A helix bearing acidic side chains alongside a tyrosine and a leucine, a neighbouring loop, and a lysine-rich stretch near the N-terminus make up the surface this nanobody covers. They belong to the target, a pyridoxamine 5'-phosphate oxidase N-terminal domain-containing protein. Every structure and binding outcome here is a computer prediction, not a measurement.

Target sequence: MGIKLTKSDITFIKQLPIGRLATATEDCEPIVRPVWPVFDGVYVYIASDPDTPKLEQIESNPQVSIVFDDYDPNNWSNIKGVRIQGEAELLWNGEEYRYAHDLLKEKYPEYRTEEGGWKEGDLPIIKITPTFVNRWSSGSSWKK

Starting nanobody: EVQLVESGGGLVQAGGSLRLSCVASGIIVKLYSLAWYRQPPGNERDWVATIAFRSEEYADSVKGRFTVSRDNAKNTLYLQMNSLEPEDTATYYCWDIIRDIWGQGTLVTVSS

Co-folded model of the target and the binder:
């Protein structure tokens, strides 16, 4: 069961090319790194190189968090952030994989190039099902 | 580019049913993630339902009464509205979430 994000959350996330994905080791040590996520209004999808530590971490502990932020250090009255917590799973092939692959290619021109692209099965796609959303901004509340 | 056109709105008595359609035109082969929103008179636009990959989600106020579906061969999104109440009166919009494209809306009026 996913959690609904607002139109404002979706719009904010769509404009940002980079999110910061947190995973945990088996011993509950937190690790965070930048990722290239696409959000379809229900799920977050992220392509990952194979054989990276985050894949093992997700397989052992599917609880993840991803944060998006737009902070302007020259204008503190104009900062926004959204954190999505959720459960991750890995897609390797199939209909949902191809769906997510198409979405990623629509968002990221690099994934449409010969060097940046890939074939189904070459690498996994991380699927995050949101379970909690937190948002913040300076000044006014988020518009819904 | 892509345009979305809603239809099927109209005047209906409380307790009645309507089916809205949202048809994509242009050079679009696939509809990915689509949502219905509604704007009651004098109010802000509220989320109604979303359909994504094999997943459907509904606002609490419509759950059990409204059903979203799609026909990919016809590039069409549907909203089946049953047990309509006067509070469902609004202009209904469809939204292609990925492409950020909205339709122009179709008015639904539910009389008591």
């Amino acid at each position: 069961m996913g959690i609904k994000l607002t139109k404002s959350d979706i719009t904010f996330i769509k404009q940002l090319p980079i999110g910061r994905l947190a995973t945990a080791t088996e011993d509950c040590e937190p690790i965070v790194r930048p990722v290239w996520p696409v959000f379809d209004g229900v799920y977050v999808y992220i392509a990952s190189d194979p054989d990276t530590p985050k894949l093992e971490q997700i397989e052992s502990n599917p609880q993840v968090s991803i944060v998006f932020d737009d902070y302007d250090p020259n204008n503190w009255s104009n900062i926004k952030g959204v954190r999505i917590q959720g459960e991750a799973e890995l897609l390797w092939n199939g209909e949902e994989y191809r769906y997510a692959h198409d979405l990623l290619k629509e968002k990221y021109p690099e994934y449409r190039t010969e060097e940046g692209g890939w074939k189904e099965g070459d690498l996994p796609i991380i699927k995050i099902t949101p379970t909690f959303v937190n948002r913040w901004s300076s000044g006014s509340s988020w518009k819904k | 580019e892509v345009q979305l056109v809603e239809s099927g709105g109209g005047l209906v008595q409380a307790g009645g049913s309507l089916r809205l359609s949202c048809v994509a035109s242009g050079i679009i082969v696939k509809l990915y993630s689509l949502a219905w929103y509604r704007q009651p008179p004098g109010n802000e636009r509220d989320w109604v339902a979303t359909i994504a990959f094999r997943s459907e989600e509904y606002a609490d106020s419509v759950k059990g009464r409204f059903t979203v579906s799609r026909d990919n061969a016809k590039n069409t999104l549907y909203l089946q509205m049953n047990s309509l109440e006067p509070e469902d009166t609004a202009t209904y919009y469809c939204w292609d979430i990925i492409r950020d494209i909205w339709g122009q809306g179709t008015l639904v009026t539910v009389s008591s």

Each mutant is built from, and compared with, the best design so far, called the parent. Substitutions are always in the nanobody.

The first mutant has threonine in place of Ser55, a residue in the CDR2 binding loop that rests against the target's Tyr43. Computed binding goes up. Threonine keeps that contact, adds a hydrogen bond to the same tyrosine and reaches the target's Val42. Its extra methyl group probably supplies packing while helping to orient the hydroxyl. Thr55 is carried forward.

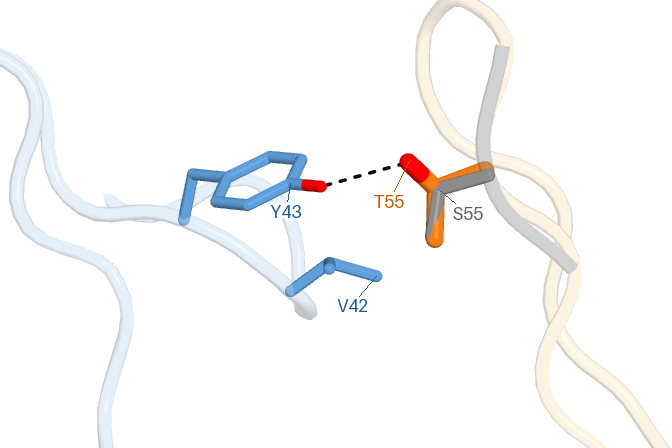
Threonine (orange) in place of Ser55 (gray), with the target's Val42 and Tyr43 in blue. Each close-up shows one of several predicted models, with close polar atoms joined by dashes; the text goes by what most predictions agree on, which may be fewer bonds.

Next come asparagine in place of Tyr32 and threonine in place of Ser33, both in CDR1. The tyrosine lies against Tyr99, Asp102 and Leu103 on the target helix, while the serine touches the target's Asp40 and hydrogen-bonds to its backbone. This mutant ranks far lower and is dropped. It has no reliable placement on the target, so the contacts cannot show which substitution is responsible.

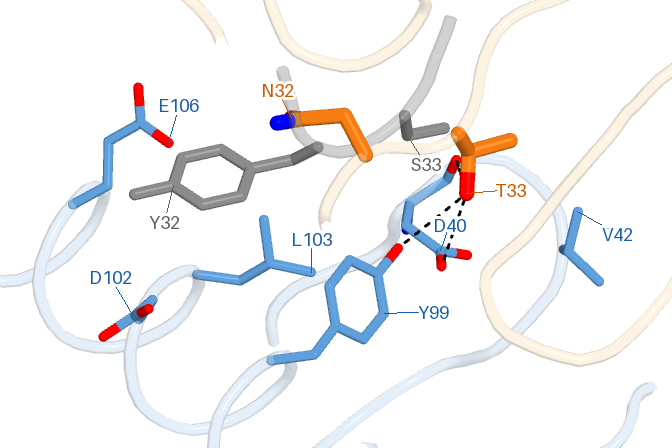
Asparagine in place of Tyr32 and threonine in place of Ser33, near target residues including Asp40, Tyr99 and Leu103.

Leucine in place of Tyr32, on its own, changes the side chain facing the target's Tyr99, Asp102 and Leu103. The modelled interface improves, and this becomes the parent. Leucine touches the same residues, and the backbone of the nanobody's Phe53 gains a hydrogen bond to target Tyr99. A more compact hydrophobic group may let the neighbouring loop settle against the helix.

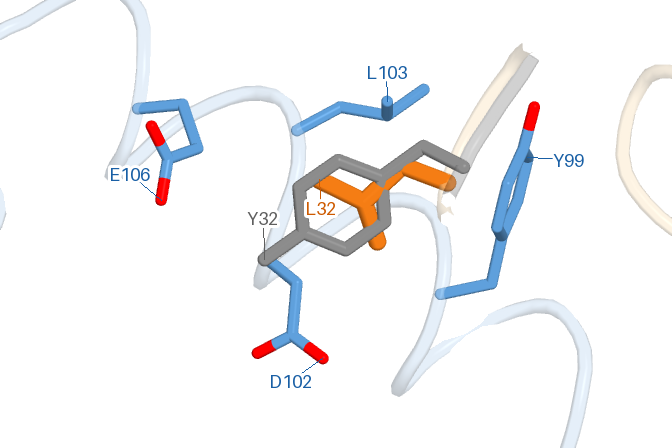
Leucine in place of Tyr32, beside the target's Tyr99, Asp102, Leu103 and Glu106.

Asparagine in place of Phe53 alters that CDR2 neighbour, which, besides its backbone hydrogen bond, lies across the target's Glu95, Glu96 and Tyr99. The substitution is expected to hurt, so Phe53 stays. Asparagine touches only the tyrosine and lacks the hydrogen bond, probably because a small amide cannot cover as much helix as a ring.

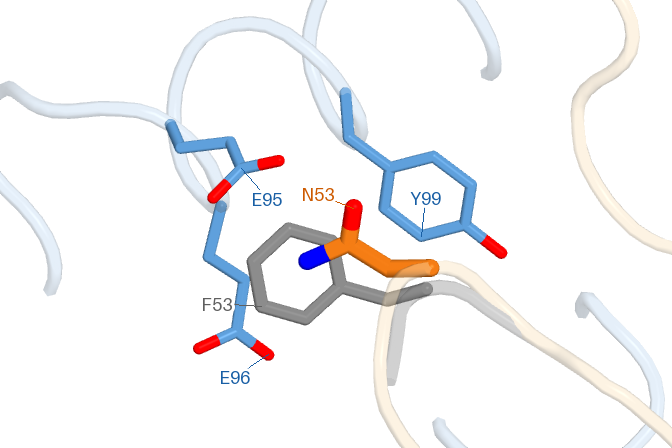
Asparagine in place of Phe53, with the target's Glu95, Glu96 and Tyr99.

Arginine in place of Leu32 brings a positive charge to the CDR1 site that meets the target's Tyr99, Asp102 and Leu103. Computed binding goes down sharply, and the parent stands. No dependable binding arrangement emerges. Despite the nearby aspartate, a long charged side chain may fit poorly against the target's tyrosine and leucine.

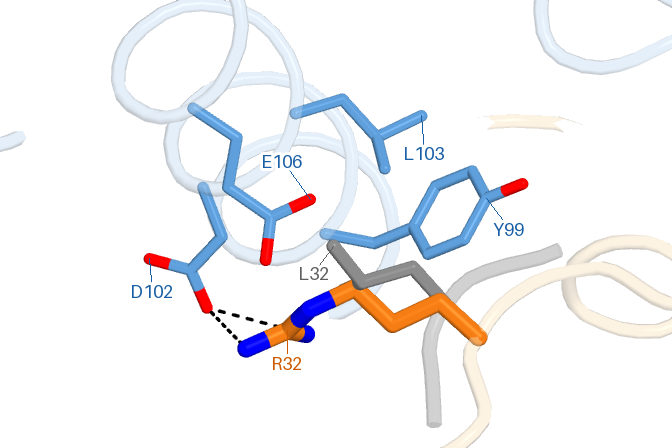
Arginine in place of Leu32, with the target's Tyr99, Asp102, Leu103 and Glu106.

Another mutant combines asparagine in place of Lys30 with leucine in place of Glu56. The CDR1 lysine forms a salt bridge with the target's Asp102, whereas the CDR2 glutamate has no consistent partner on the target. The pair is predicted to boost binding, and both are kept. Asn30 hydrogen-bonds to the same aspartate, and Leu56 makes no lasting contact. A shorter polar link might suit the site, or shedding a negative charge might help near an acidic surface, but the effects cannot be separated.

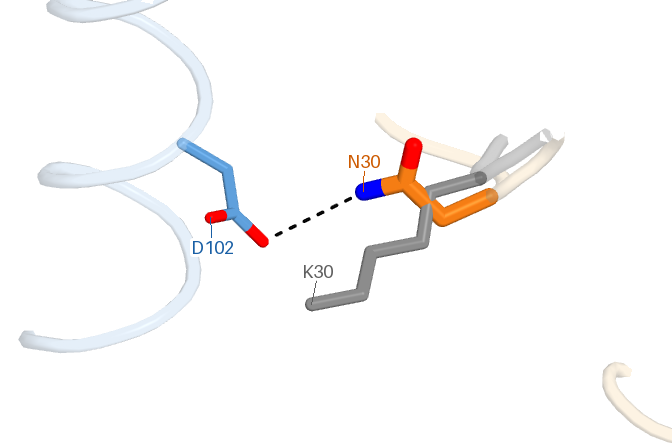
Asparagine in place of Lys30, beside the target's Asp102.

Phenylalanine in place of Leu32 puts a ring where the parent's leucine now touches the target's Tyr99 and Leu103. The modelled interface deteriorates badly, so leucine remains. The ring meets target Leu103 and Glu106 but leaves Tyr99, and the nanobody's Asn30 loses its hydrogen bond to target Asp102. Since leucine also outranks tyrosine here, shape seems to matter beyond hydrophobicity alone.

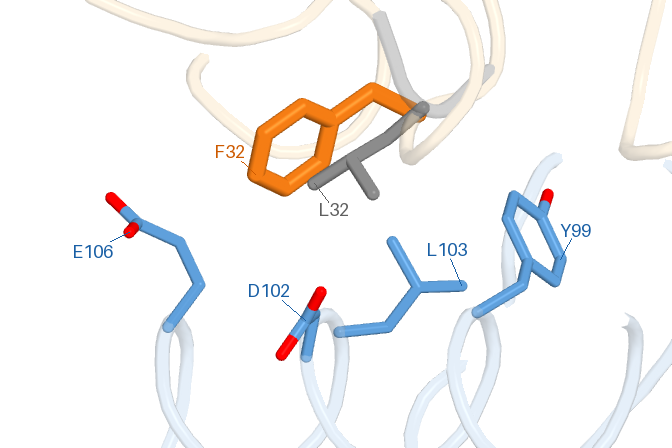
Phenylalanine in place of Leu32, with the target's Tyr99, Asp102, Leu103 and Glu106.

Isoleucine in place of Leu32 comes together with alanine in place of Ile98. The leucine contacts the target's Tyr99 and Leu103. Ile98, in CDR3, sits against the target's Asp40, Leu103 and Glu106, with a backbone hydrogen bond to its Lys14. The mutant ranks much lower and is discarded. Its position on the target is uncertain. Altered branching at 32, lost bulk at 98, or both could spoil the fit around target Leu103.

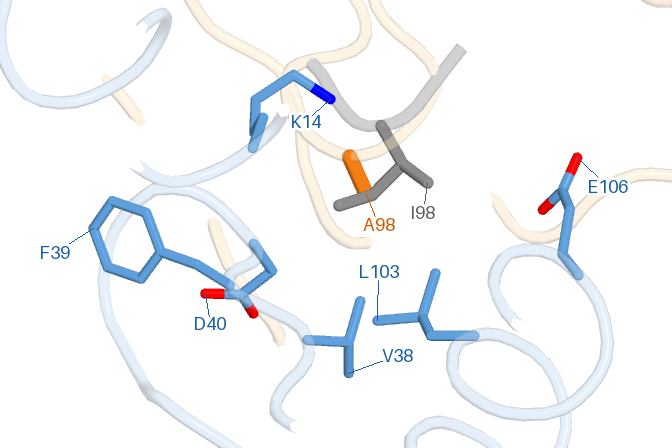
Alanine in place of Ile98, among target residues including Lys14, Asp40, Leu103 and Glu106.

The next pairing is phenylalanine in place of Ala59, a CDR2 residue with no stable target contact, and valine in place of Ile97, which touches the target's Ile10 and Asp40 from CDR3. Together they are predicted to diminish binding, and neither is kept. Phe59 finds no regular partner, Val97 retains only the aspartate, and the nanobody's Leu32 slips off target Tyr99. Valine may be too short to reach the target's Ile10, though an indirect effect of Phe59 is also possible.

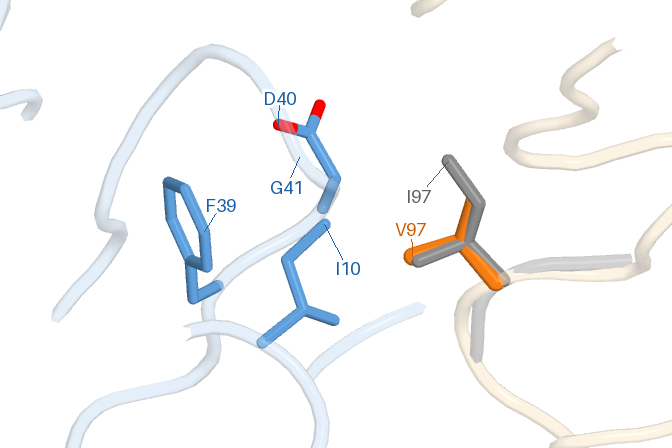
Valine in place of Ile97, with the target's Ile10, Phe39, Asp40 and Gly41.

Glycine in place of Ser33 changes the CDR1 residue that hydrogen-bonds to the backbone of the target's Asp40. Computed binding falls steeply, and serine stays. Glycine only grazes the target's Asp40 and Tyr99, and the hydrogen bond is gone. The missing hydroxyl is a likely cause, perhaps along with a floppier loop.

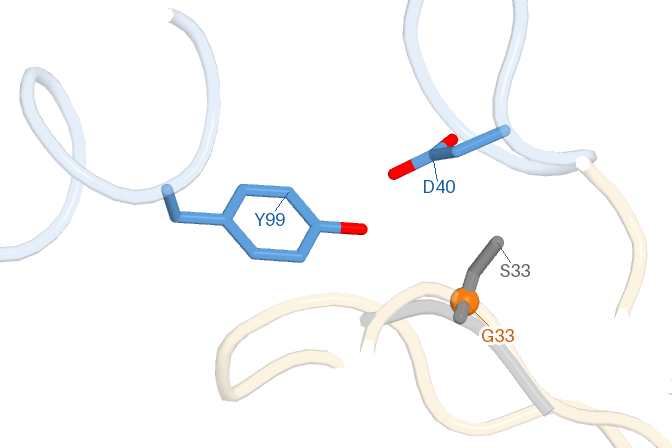
Glycine in place of Ser33, near the target's Asp40 and Tyr99.

In CDR2, glycine in place of Glu57 changes a residue that leans on the target's Val42. This mutant ranks lower and is set aside. Glycine has no persistent contact with the target, suggesting that the carbon stem of glutamate provides useful packing.

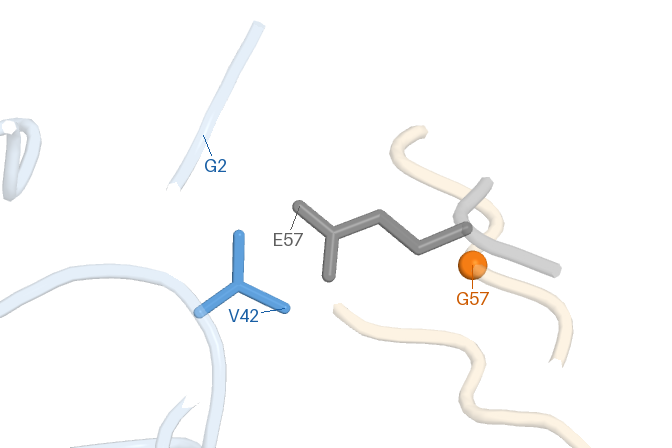
Glycine in place of Glu57, with the target's Gly2 and Val42.

Histidine in place of Arg99 alters a CDR3 residue that lies against the target's Glu106 and forms a salt bridge with it. The substitution is expected to hurt considerably, so arginine is retained. Histidine still touches the glutamate, now with a hydrogen bond, and the nanobody's Ile97 gains contact with target Gly41 and a backbone hydrogen bond to target Lys14. However, CDR1 loosens: Asn30 loses its hydrogen bond, while Leu32 and Ser33 lose their packing against target Leu103 and Asp40, respectively. The shorter, mostly neutral histidine probably cannot replace the charge pair, and may shift the whole nanobody.

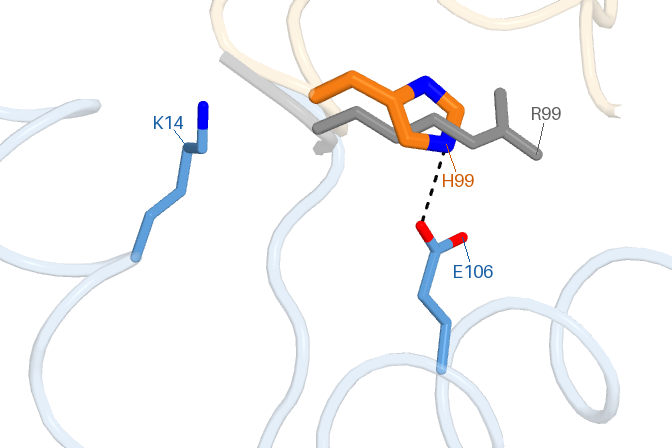
Histidine in place of Arg99, with the target's Lys14 and Glu106.

Back in CDR1, a mutant carries histidine in place of Leu32 and threonine in place of Ser33. The leucine meets the target's Tyr99 and Leu103, and the serine its Asp40. The pair ranks far below the parent and is not adopted. With no trustworthy model of the complex, contacts offer no explanation. Both mutants containing Thr33 fare poorly, but both also change position 32, so threonine's own effect is unknown.

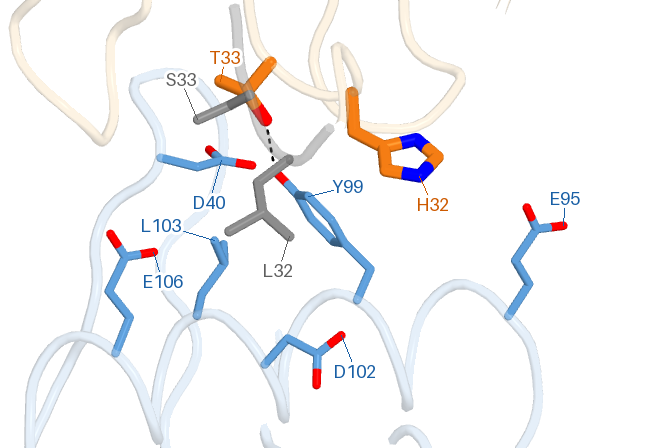
Histidine in place of Leu32 and threonine in place of Ser33, near target residues including Asp40, Tyr99 and Leu103.

Aspartate in place of Ser33 is a single substitution at the residue bonded to the backbone of target Asp40. It is predicted to diminish binding greatly, leaving the parent unchanged. The mutant cannot be placed on the target with confidence. Plausibly, a carboxylate cannot donate a hydrogen bond as serine does, and is repelled by the target's aspartate.

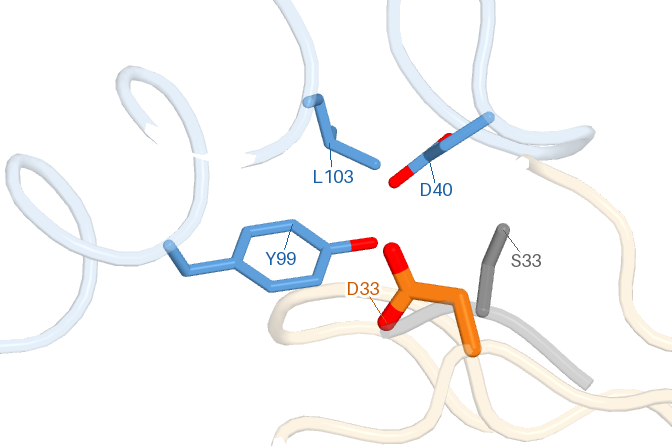
Aspartate in place of Ser33, laid onto the parent's pose beside the target's Asp40, Tyr99 and Leu103.

Methionine in place of Leu34 is paired with leucine in place of Glu57. Leu34, in CDR1, has no sustained contact with the target, while Glu57 rests on the target's Val42. Computed binding goes up, and both substitutions are carried forward. Met34 likewise has no regular target partner, and Leu57 keeps the valine contact. Leucine may be a better hydrophobic match for valine, consistent with the cost of glycine here, but methionine could contribute from within the nanobody.

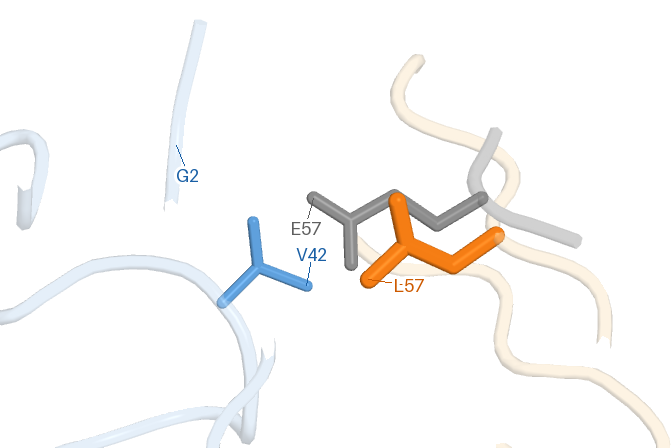
Leucine in place of Glu57, with the target's Gly2 and Val42.

That mutant is the best design overall, carrying Asn30, Leu32, Met34, Thr55, Leu56 and Leu57. It ranks far higher than the starting nanobody, and its interface is predicted with confidence.

Final nanobody: EVQLVESGGGLVQAGGSLRLSCVASGIIVNLLSMAWYRQPPGNERDWVATIAFRTLLYADSVKGRFTVSRDNAKNTLYLQMNSLEPEDTATYYCWDIIRDIWGQGTLVTVSS

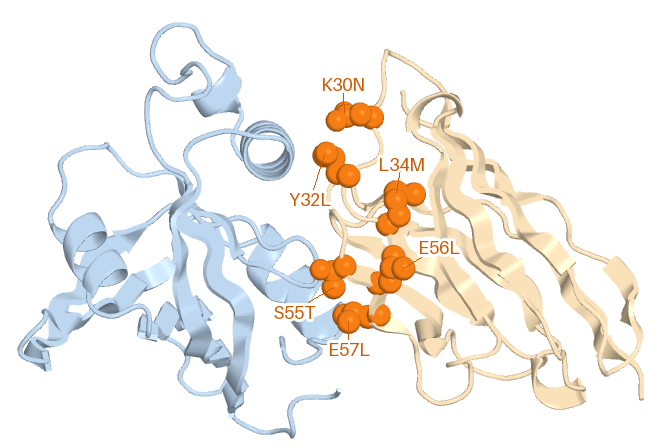
The whole final complex, with the target pale blue, the nanobody pale orange and side chains that differ from the start as orange spheres.

Along the target's acidic helix, the predictions favor a binder with leucine at 32 against target Tyr99 and Leu103, a phenylalanine ring at 53, and arginine at 99 paired with target Glu106. The nanobody's Asn30, Arg54 and Ile98 also engage this helix, though their separate contributions are untested.

On the target loop, they favor a small hydrogen-bond donor, serine, at binder position 33 for the backbone of target Asp40, threonine at 55 for target Val42 and Tyr43, and a side chain at 57 that can lean on the valine. Near the target's N-terminus, the model places the nanobody's unchanged aromatic residues against target Lys4, Lys7 and Ile10, and its Asp100 in a salt bridge with target Lys14.

In the binder, the predictions argue against aromatic rings or arginine at 32, glycine or aspartate at 33, asparagine at 53, glycine at 57 and histidine at 99. Shortening Ile97 or Ile98 also looks risky, although that evidence comes only from paired substitutions.